# Mutations in a minibinder against a bacterial putative acyl-CoA thioester hydrolase

The target is a putative acyl-CoA thioester hydrolase from bacteria.

Target sequence: MKLSSPSNQAPDRVTRAVHLVLPGDSNHYGNLFGGTAMAWMDEAAFVAATRHARSKVVTVHADALDFRHPVPQGSIVELAAWVSSTGRTSMRLEVEMWVEPMDKEERVLACRAGFVMVAVGPDGKPVPVPPLEEGHPRQPKRDRAPGQSGSPRGV

Starting binder sequence: SGEEARRLLDTVFSMIIRALRSDDEEERRRIYEEVLRMINDFEREHGGSENFEPTWAFYLLRLAKFFVQRALAAQR

Structure prediction before any mutation:
């Protein structure tokens, strides 16, 4: 059993993952498969949701996945996922996928997607989730994330 | 097509939500079995060809299928 400590902080509550895009992850044109990208994004969202709810979670909605930039084989992919809002038993997850070529000093937002996940108990029924704490840092994003109208409207 | 997969996915998610809200085990089982039939039919109609479009919707349909299969297997 591992003790949780307030001083051990996950202060921004963002789940992060890093992947290298390998040939097995890529189509014949050398770009990351959309299905693989979704698998990575859903897993990151799942972990973030699980950390918030501390229960089993199930995906019940995902936004359309819109790639703003190709994700070539040989790129570093960095994912950031966080709970952006909560209902009684549901959580809205935001996931960003950033692409960094190994041979360049640039990082580009390739995709952003939202998910809705429901916390479920041992009996398979929805259970309440904790509310988001006032003042807890959401995530330190700028450019297309905060205040940018690139968010899908009507999702 | 990707649009067909997306429409099916929306229906599947709505059905899963309905099952999650139900207190009736028989209703939940029927909903999950119907979800499986719908996804299997969709996969058969597309020949199991995953190389037509590298779509996130196809992936999420498989994830939903996996969830429903496990939920059905766990029932008593």
């Amino acid at each position: 059993m591992k003790l949780s400590s307030p001083s051990n902080q996950a202060p921004d509550r963002v789940t992060r993952a890093v992947h290298l895009v390998l040939p097995g992850d890529s189509n014949h044109y050398g770009n990351l498969f959309g299905g693989t990208a979704m698998a990575w994004m859903d897993e990151a969202a799942f972990v973030a949701a699980t950390r918030h709810a501390r229960s089993k979670v199930v995906t019940v909605h995902a936004d359309a996945l819109d790639f703003r930039h190709p994700v070539p084989q040989g790129s570093i992919v960095e994912l950031a996922a966080w709970v952006s809002s909560t209902g009684r038993t549901s959580m809205r997850l935001e996931v960003e996928m950033w692409v960094e070529p190994m041979d360049k000093e640039e990082r580009v937002l390739a995709c952003r997607a939202g998910f809705v996940m429901v916390a479920v108990g041992p009996d398979g029924k929805p259970v309440p989730v904790p509310p988001l704490e006032e003042g807890h840092p959401r995530q330190p994003k700028r450019d297309r994330a905060p205040g940018q109208s690139g968010s899908p409207r009507g999702v | 097509s990707g649009e067909e997969a997306r429409r099916l996915l929306d229906t599947v998610f709505s059905m899963i939500i309905r099952a999650l809200r139900s207190d009736d085990e028989e209703e939940r089982r029927r909903i999950y079995e119907e979800v499986l039939r719908m996804i299997n039919d969709f996969e058969r109609e597309h020949g199991g060809s995953e190389n037509f479009e590298p779509t996130w919707a196809f992936y999420l349909l498989r994830l939903a299928k996996f969830f429903v299969q496990r939920a059905l297997a766990a029932q008593r």

All structures and outcomes here come from computation rather than measurement.

## Trial 1: L60K

Here is the call for L60K: predicted binding is down. In the starting design, which is the first parent, L60 on binder helix 3 rests against target M38. With lysine there, the binder cannot be placed reliably on the target. A likely reason is the cost of bringing a charged group into a nonpolar contact. The parent stays unchanged.

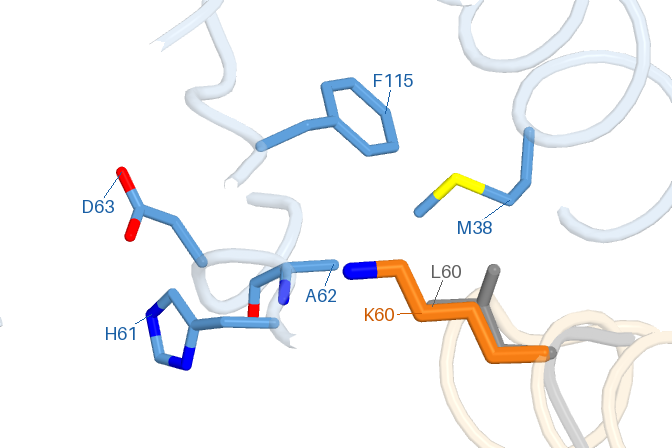
L60K laid onto the parent's pose, with the old side chain gray, the new one orange, and target M38, H61, A62, D63 and F115 blue. Each close-up shows one of several predicted models, with close polar atoms joined by dashes; the discussion ignores those that don't recur across predictions.

## Trial 2: R70E

R70E is predicted to be favorable for binding. The arginine, on binder helix 3, has no stable partner on the target, whereas the glutamate just reaches target K56. Although the contact is light, reversing the charge plausibly turns repulsion from that lysine into attraction. This variant becomes the parent.

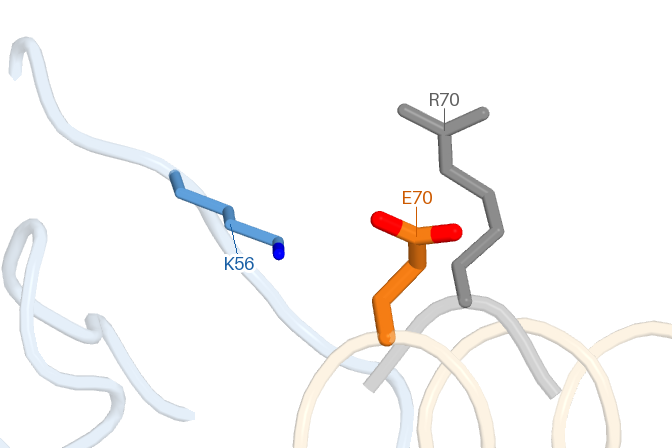
R70E beside target K56.

## Trial 3: R76Q

The change is R76Q, and the binder's modelled hold on the target is looser. Neither arginine nor glutamine at this C-terminal position makes a lasting contact with the target, so the contacts do not explain the loss. The parent keeps R76.

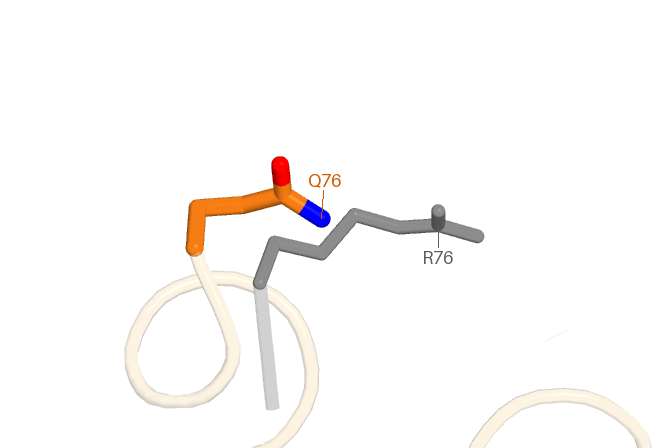
R76Q, with no target residue near enough to be drawn.

## Trial 4: F13Q

The computed annotation for F13Q is affinity-reducing. F13, on binder helix 1, lies across target strand residues T59, V60 and H61; glutamine retains only V60. Elsewhere, binder Y59 gains a hydrogen bond to target D42 and binder A74 meets target D123. These additions apparently cannot make up for losing a broad aromatic face against the strand, and F13 stays.

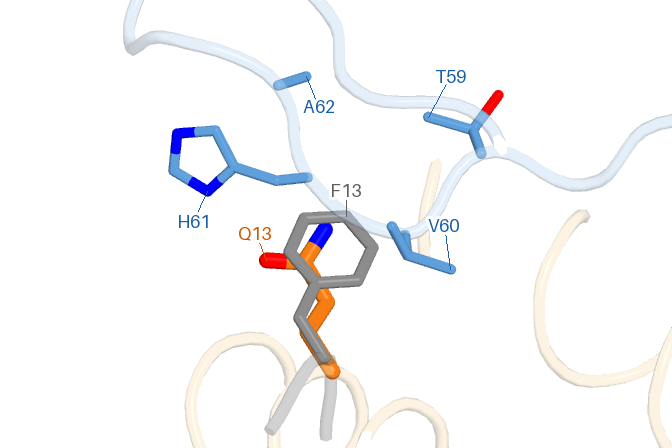
F13Q with target T59, V60, H61 and A62.

## Trial 5: F13N

Variant F13N shows a large loss in predicted affinity. The ring's packing on target T59, V60 and H61 gives way to a complex with no dependable arrangement. Asparagine is polar like glutamine but shorter, so it probably covers even less of the strand.

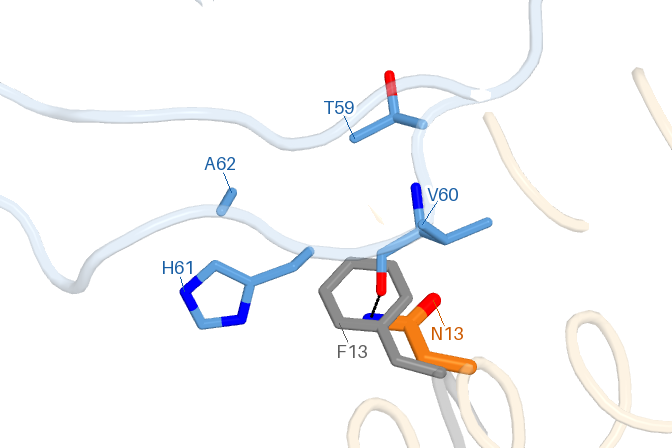
F13N beside target T59, V60, H61 and A62.

## Trial 6: F13R

The call for F13R is that predicted binding is sharply down. Arginine is long enough to span the patch that phenylalanine covers, yet the binder's position becomes uncertain. Reach alone seems insufficient: a flexible, charged chain is a poor substitute for a rigid, nonpolar ring.

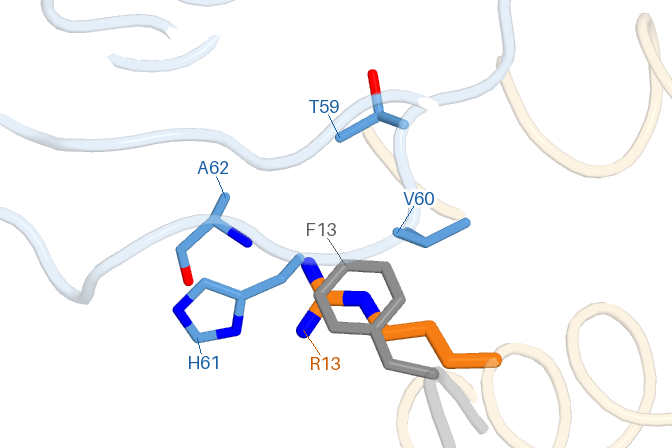
F13R with target T59, V60, H61 and A62.

## Trial 7: F13L

F13L is predicted to be strongly unfavorable for binding. Leucine preserves the hydrophobic character of the side chain facing target T59, V60 and H61, but no trustworthy binding mode emerges. This suggests that the ring's size and flatness matter as well as its hydrophobicity. The parent still carries F13.

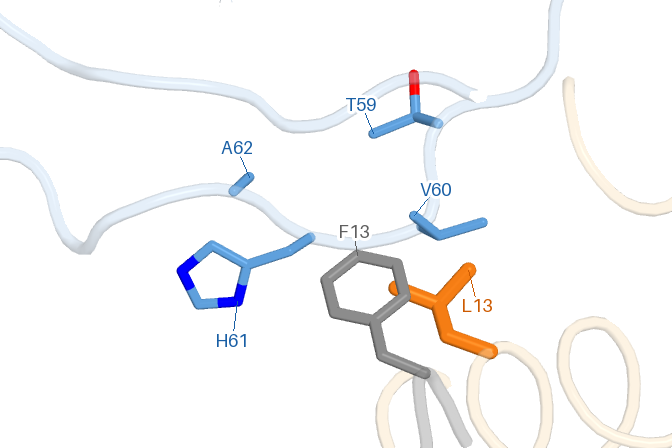
F13L next to target T59, V60, H61 and A62.

## Trial 8: L20V

With the change L20V, the expected hold on the target is much looser. In the parent, L20 on binder helix 1 nestles against target V118 and P126; the valine variant has no well-defined placement. Valine is shorter and branches closer to the backbone, so it may fall short of this nonpolar patch while also suiting the helix less well. L20 is retained.

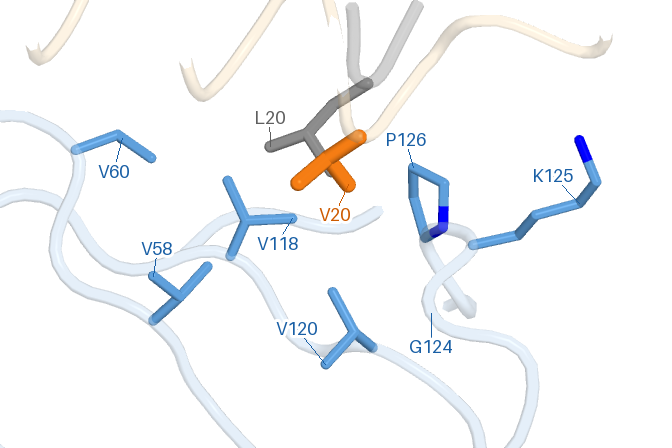
L20V among target V58, V60, V118, V120, G124, K125 and P126.

## Trial 9: P54V

P54V is annotated as strongly affinity-enhancing in the prediction. Neither the parent's proline nor the new valine, early in binder helix 3, holds a contact with the target, but the surrounding interface shifts. Binder F52 now packs against target M38, L65 and F67, while binder W56 leaves target A64, and binder Y59 and L60 leave target M38.

Proline restricts the backbone and lacks an amide hydrogen, so replacing it may let this turn settle with F52 on the hydrophobic patch. The parent now carries R70E/P54V.

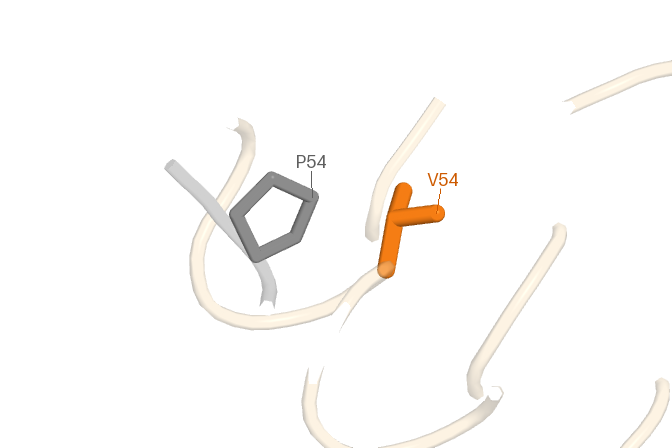
P54V, with no target residue close enough to be shown.

## Trial 10: E70K

Variant E70K shows a large loss in computed affinity. The light contact between binder E70 and target K56 disappears, and binder Y59 loses both its packing and its hydrogen bond with target D42. Lysine and arginine each fare worse here than glutamate, consistent with repulsion between positive charges. E70 stays.

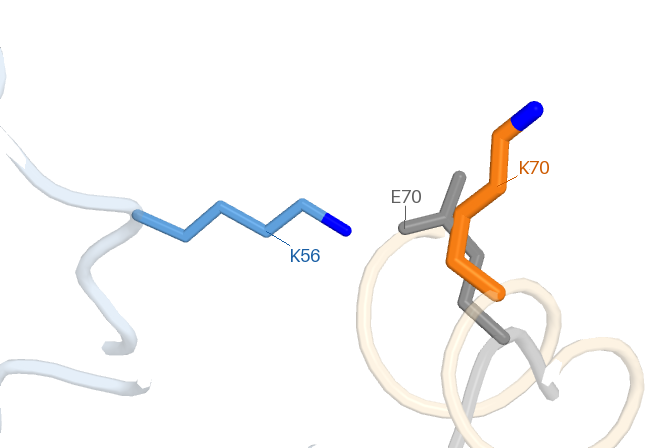
E70K beside target K56.

## Trial 11: R6Y

For R6Y, the call is that modelled binding is far down. In the parent, R6 on binder helix 1 donates a hydrogen bond to the backbone of target A62. With tyrosine, the prediction cannot settle on a bound arrangement. Its stiff ring probably cannot position a donor as arginine's long, flexible chain does. The parent keeps R6.

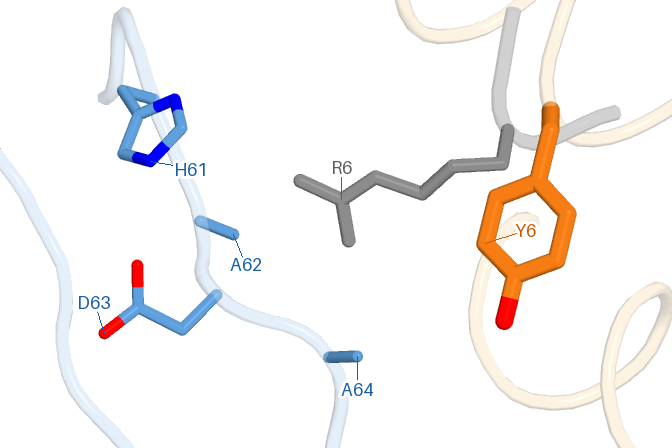
R6Y with target H61, A62, D63 and A64.

## Trial 12: I17L

I17L is expected to be unfavorable for binding. I17, on binder helix 1, sits against target V60, whereas leucine only grazes target V118. The hydrogen bond from binder Y59 to target D42 is also lost. Because the two side chains are isomers, the result points to branching geometry as the important difference.

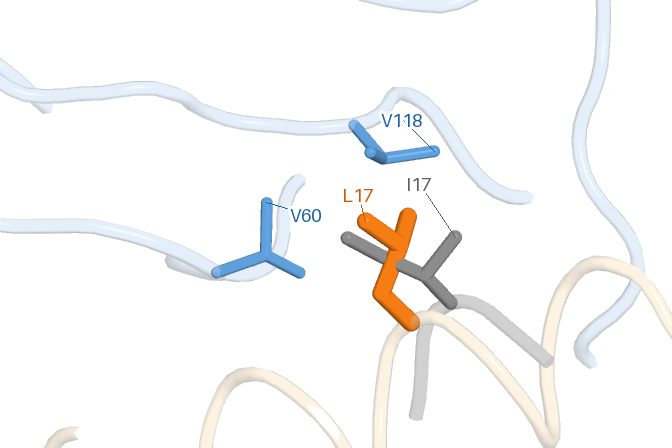
I17L with target V60 and V118.

## Trial 13: I17G

The change I17G leaves the predicted hold much looser. Glycine has no side chain to offer target V60, and the losses spread to binder helix 3: W56 and Y59 lose their hydrogen bonds to the target's D63 backbone and D42, respectively, and binder L60 parts from target A62. A gap in the packing and a more flexible helix could both contribute. I17 remains.

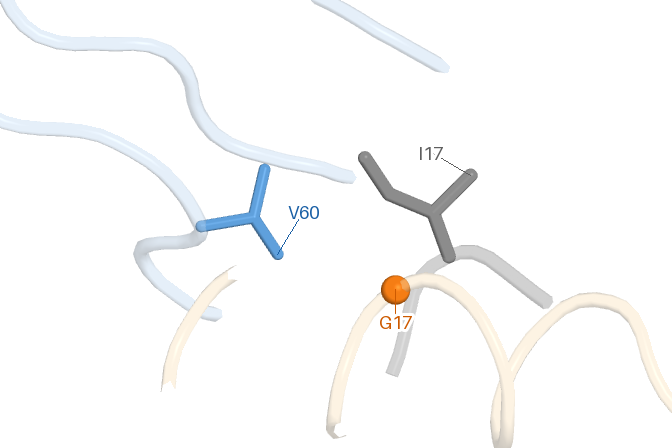
I17G beside target V60.

## Trial 14: F13N

Variant F13N, now made on the R70E/P54V parent, again shows a large loss in predicted affinity. Here binder F13 covers target A62 as well as T59, V60 and H61, and asparagine leaves the complex unresolved. The packing gained by binder F52 apparently cannot compensate.

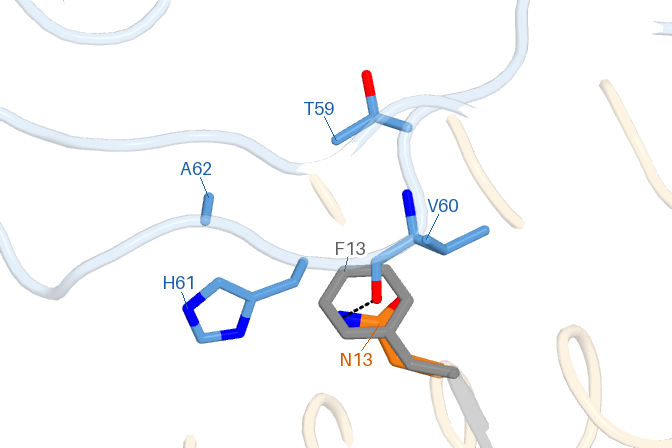
F13N with target T59, V60, H61 and A62.

## Trial 15: F13L

The call for F13L on this parent is that computed binding is steeply down. Once more, no reliable placement replaces the ring's contacts along target T59 to A62. The same result in two backgrounds strengthens the inference that leucine has the wrong shape for this surface.

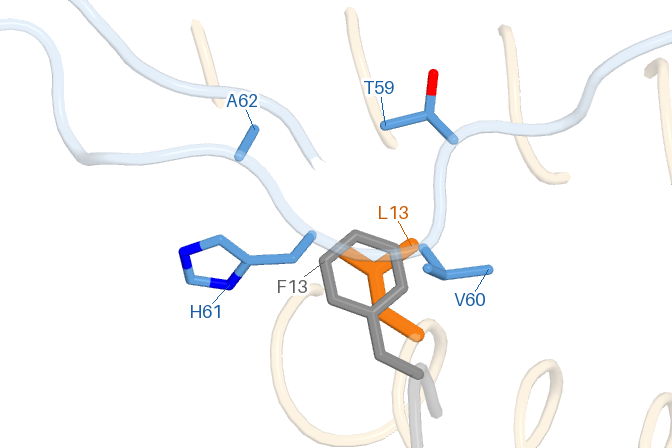
F13L beside target T59, V60, H61 and A62.

## Trial 16: F13I

F13I is predicted to be highly unfavorable for binding. Isoleucine likewise leaves the binder without a convincing position on the target. Moving the branch point seems no remedy when a flat face against the strand is missing. The parent keeps phenylalanine.

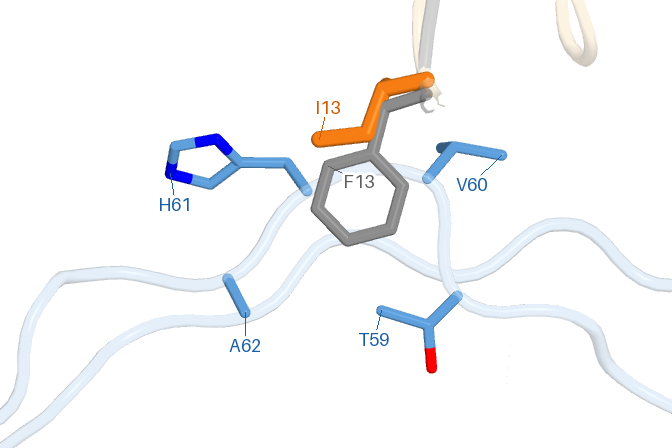
F13I laid onto the parent's pose, with target T59, V60, H61 and A62.

## Trial 17: F58L

The change is F58L, and the modelled hold on the target is much tighter. Neither side chain at this position on binder helix 3 engages the target steadily. The new contact lies elsewhere, in a salt bridge between E25 on binder helix 2 and target K125. The smaller residue may alter how the binder's helices fit together, though the contacts do not establish that link. F58L joins the parent.

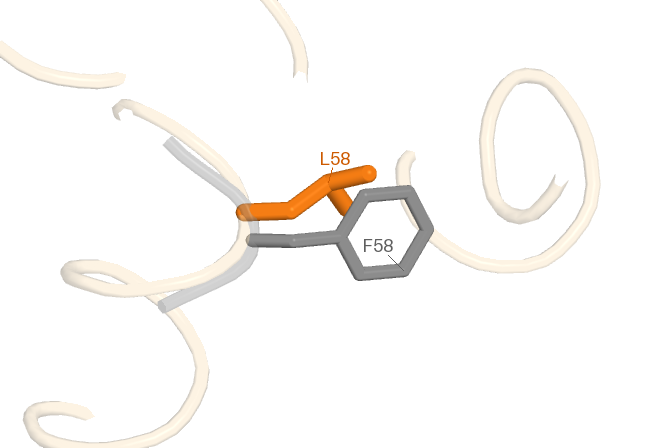
F58L, with no target residue near enough to appear.

## Trial 18: R6T

The predicted annotation for R6T is strongly affinity-reducing. Binder R6 hydrogen-bonds to the backbone of target A62 and D63 in this parent. Threonine makes no persistent contact, and the salt bridge from binder E25 to target K125 also goes. Threonine can donate a hydrogen bond but is probably too short to deliver it here. R6 stays.

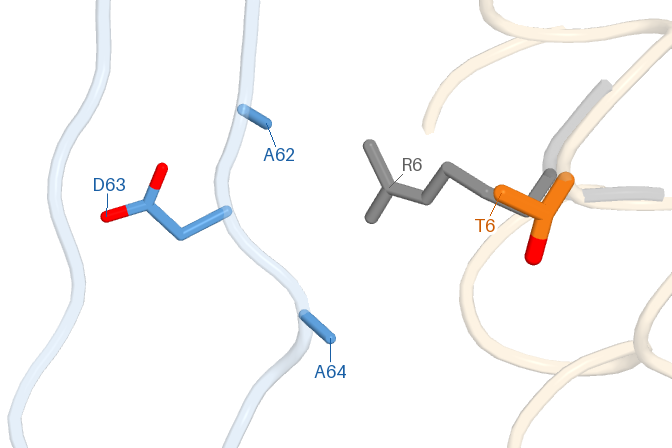
R6T with target A62, D63 and A64.

## The best design and what the target favors

The best design of the series carries P54V/F58L/R70E. Its interface is modelled with confidence, and its predicted binding is far better than that of the starting design.

Final binder sequence: SGEEARRLLDTVFSMIIRALRSDDEEERRRIYEEVLRMINDFEREHGGSENFEVTWALYLLRLAKFFVQEALAAQR

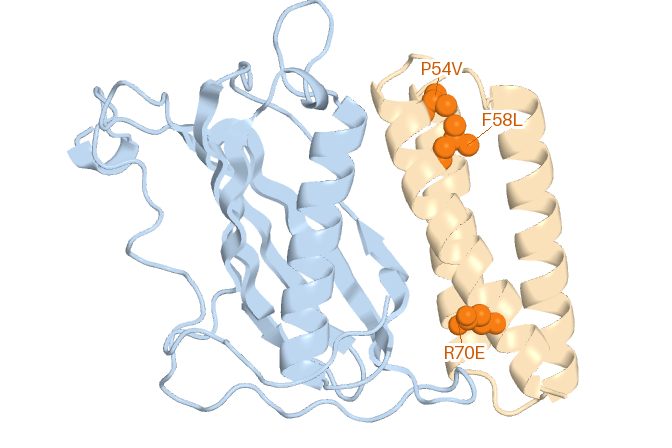
The whole final complex, with the target pale blue, the binder pale orange and the side chains of P54V/F58L/R70E as orange spheres.

On binder helix 1, the predictions favor closely fitted nonpolar side chains: phenylalanine at 13 across target T59 to H61, isoleucine at 17 on target V60, and leucine at 20 against target V118 and P126. At position 6 they favor arginine, a long donor that reaches the backbone of target A62 and D63.

Binder helix 3 supplies a largely aromatic surface. Its F52 covers target G34, M38, L65 and F67, and its W56 meets target M38, L65 and F115 while hydrogen-bonding to the target's D63 backbone. Binder Y59 lies against target A39 and hydrogen-bonds to target D42, binder T55 touches target M38, and binder F67 rests on target V58 and V120. These binder positions are not varied, so their preferences remain untested. At binder position 60, which ends up against target A62, leucine is preferred to lysine.

Acidic binder residues complement the target's lysines, with E70 forming a salt bridge to target K56 and E25 to target K125 in the final model. The predictions also favor binder V54, L58 and R76, although none contacts the target steadily. They disfavor positive charge at binder position 70, every non-aromatic replacement tried at 13, tyrosine or threonine at 6, and shorter or differently branched side chains at 17 and 20, even when the mutation looks conservative.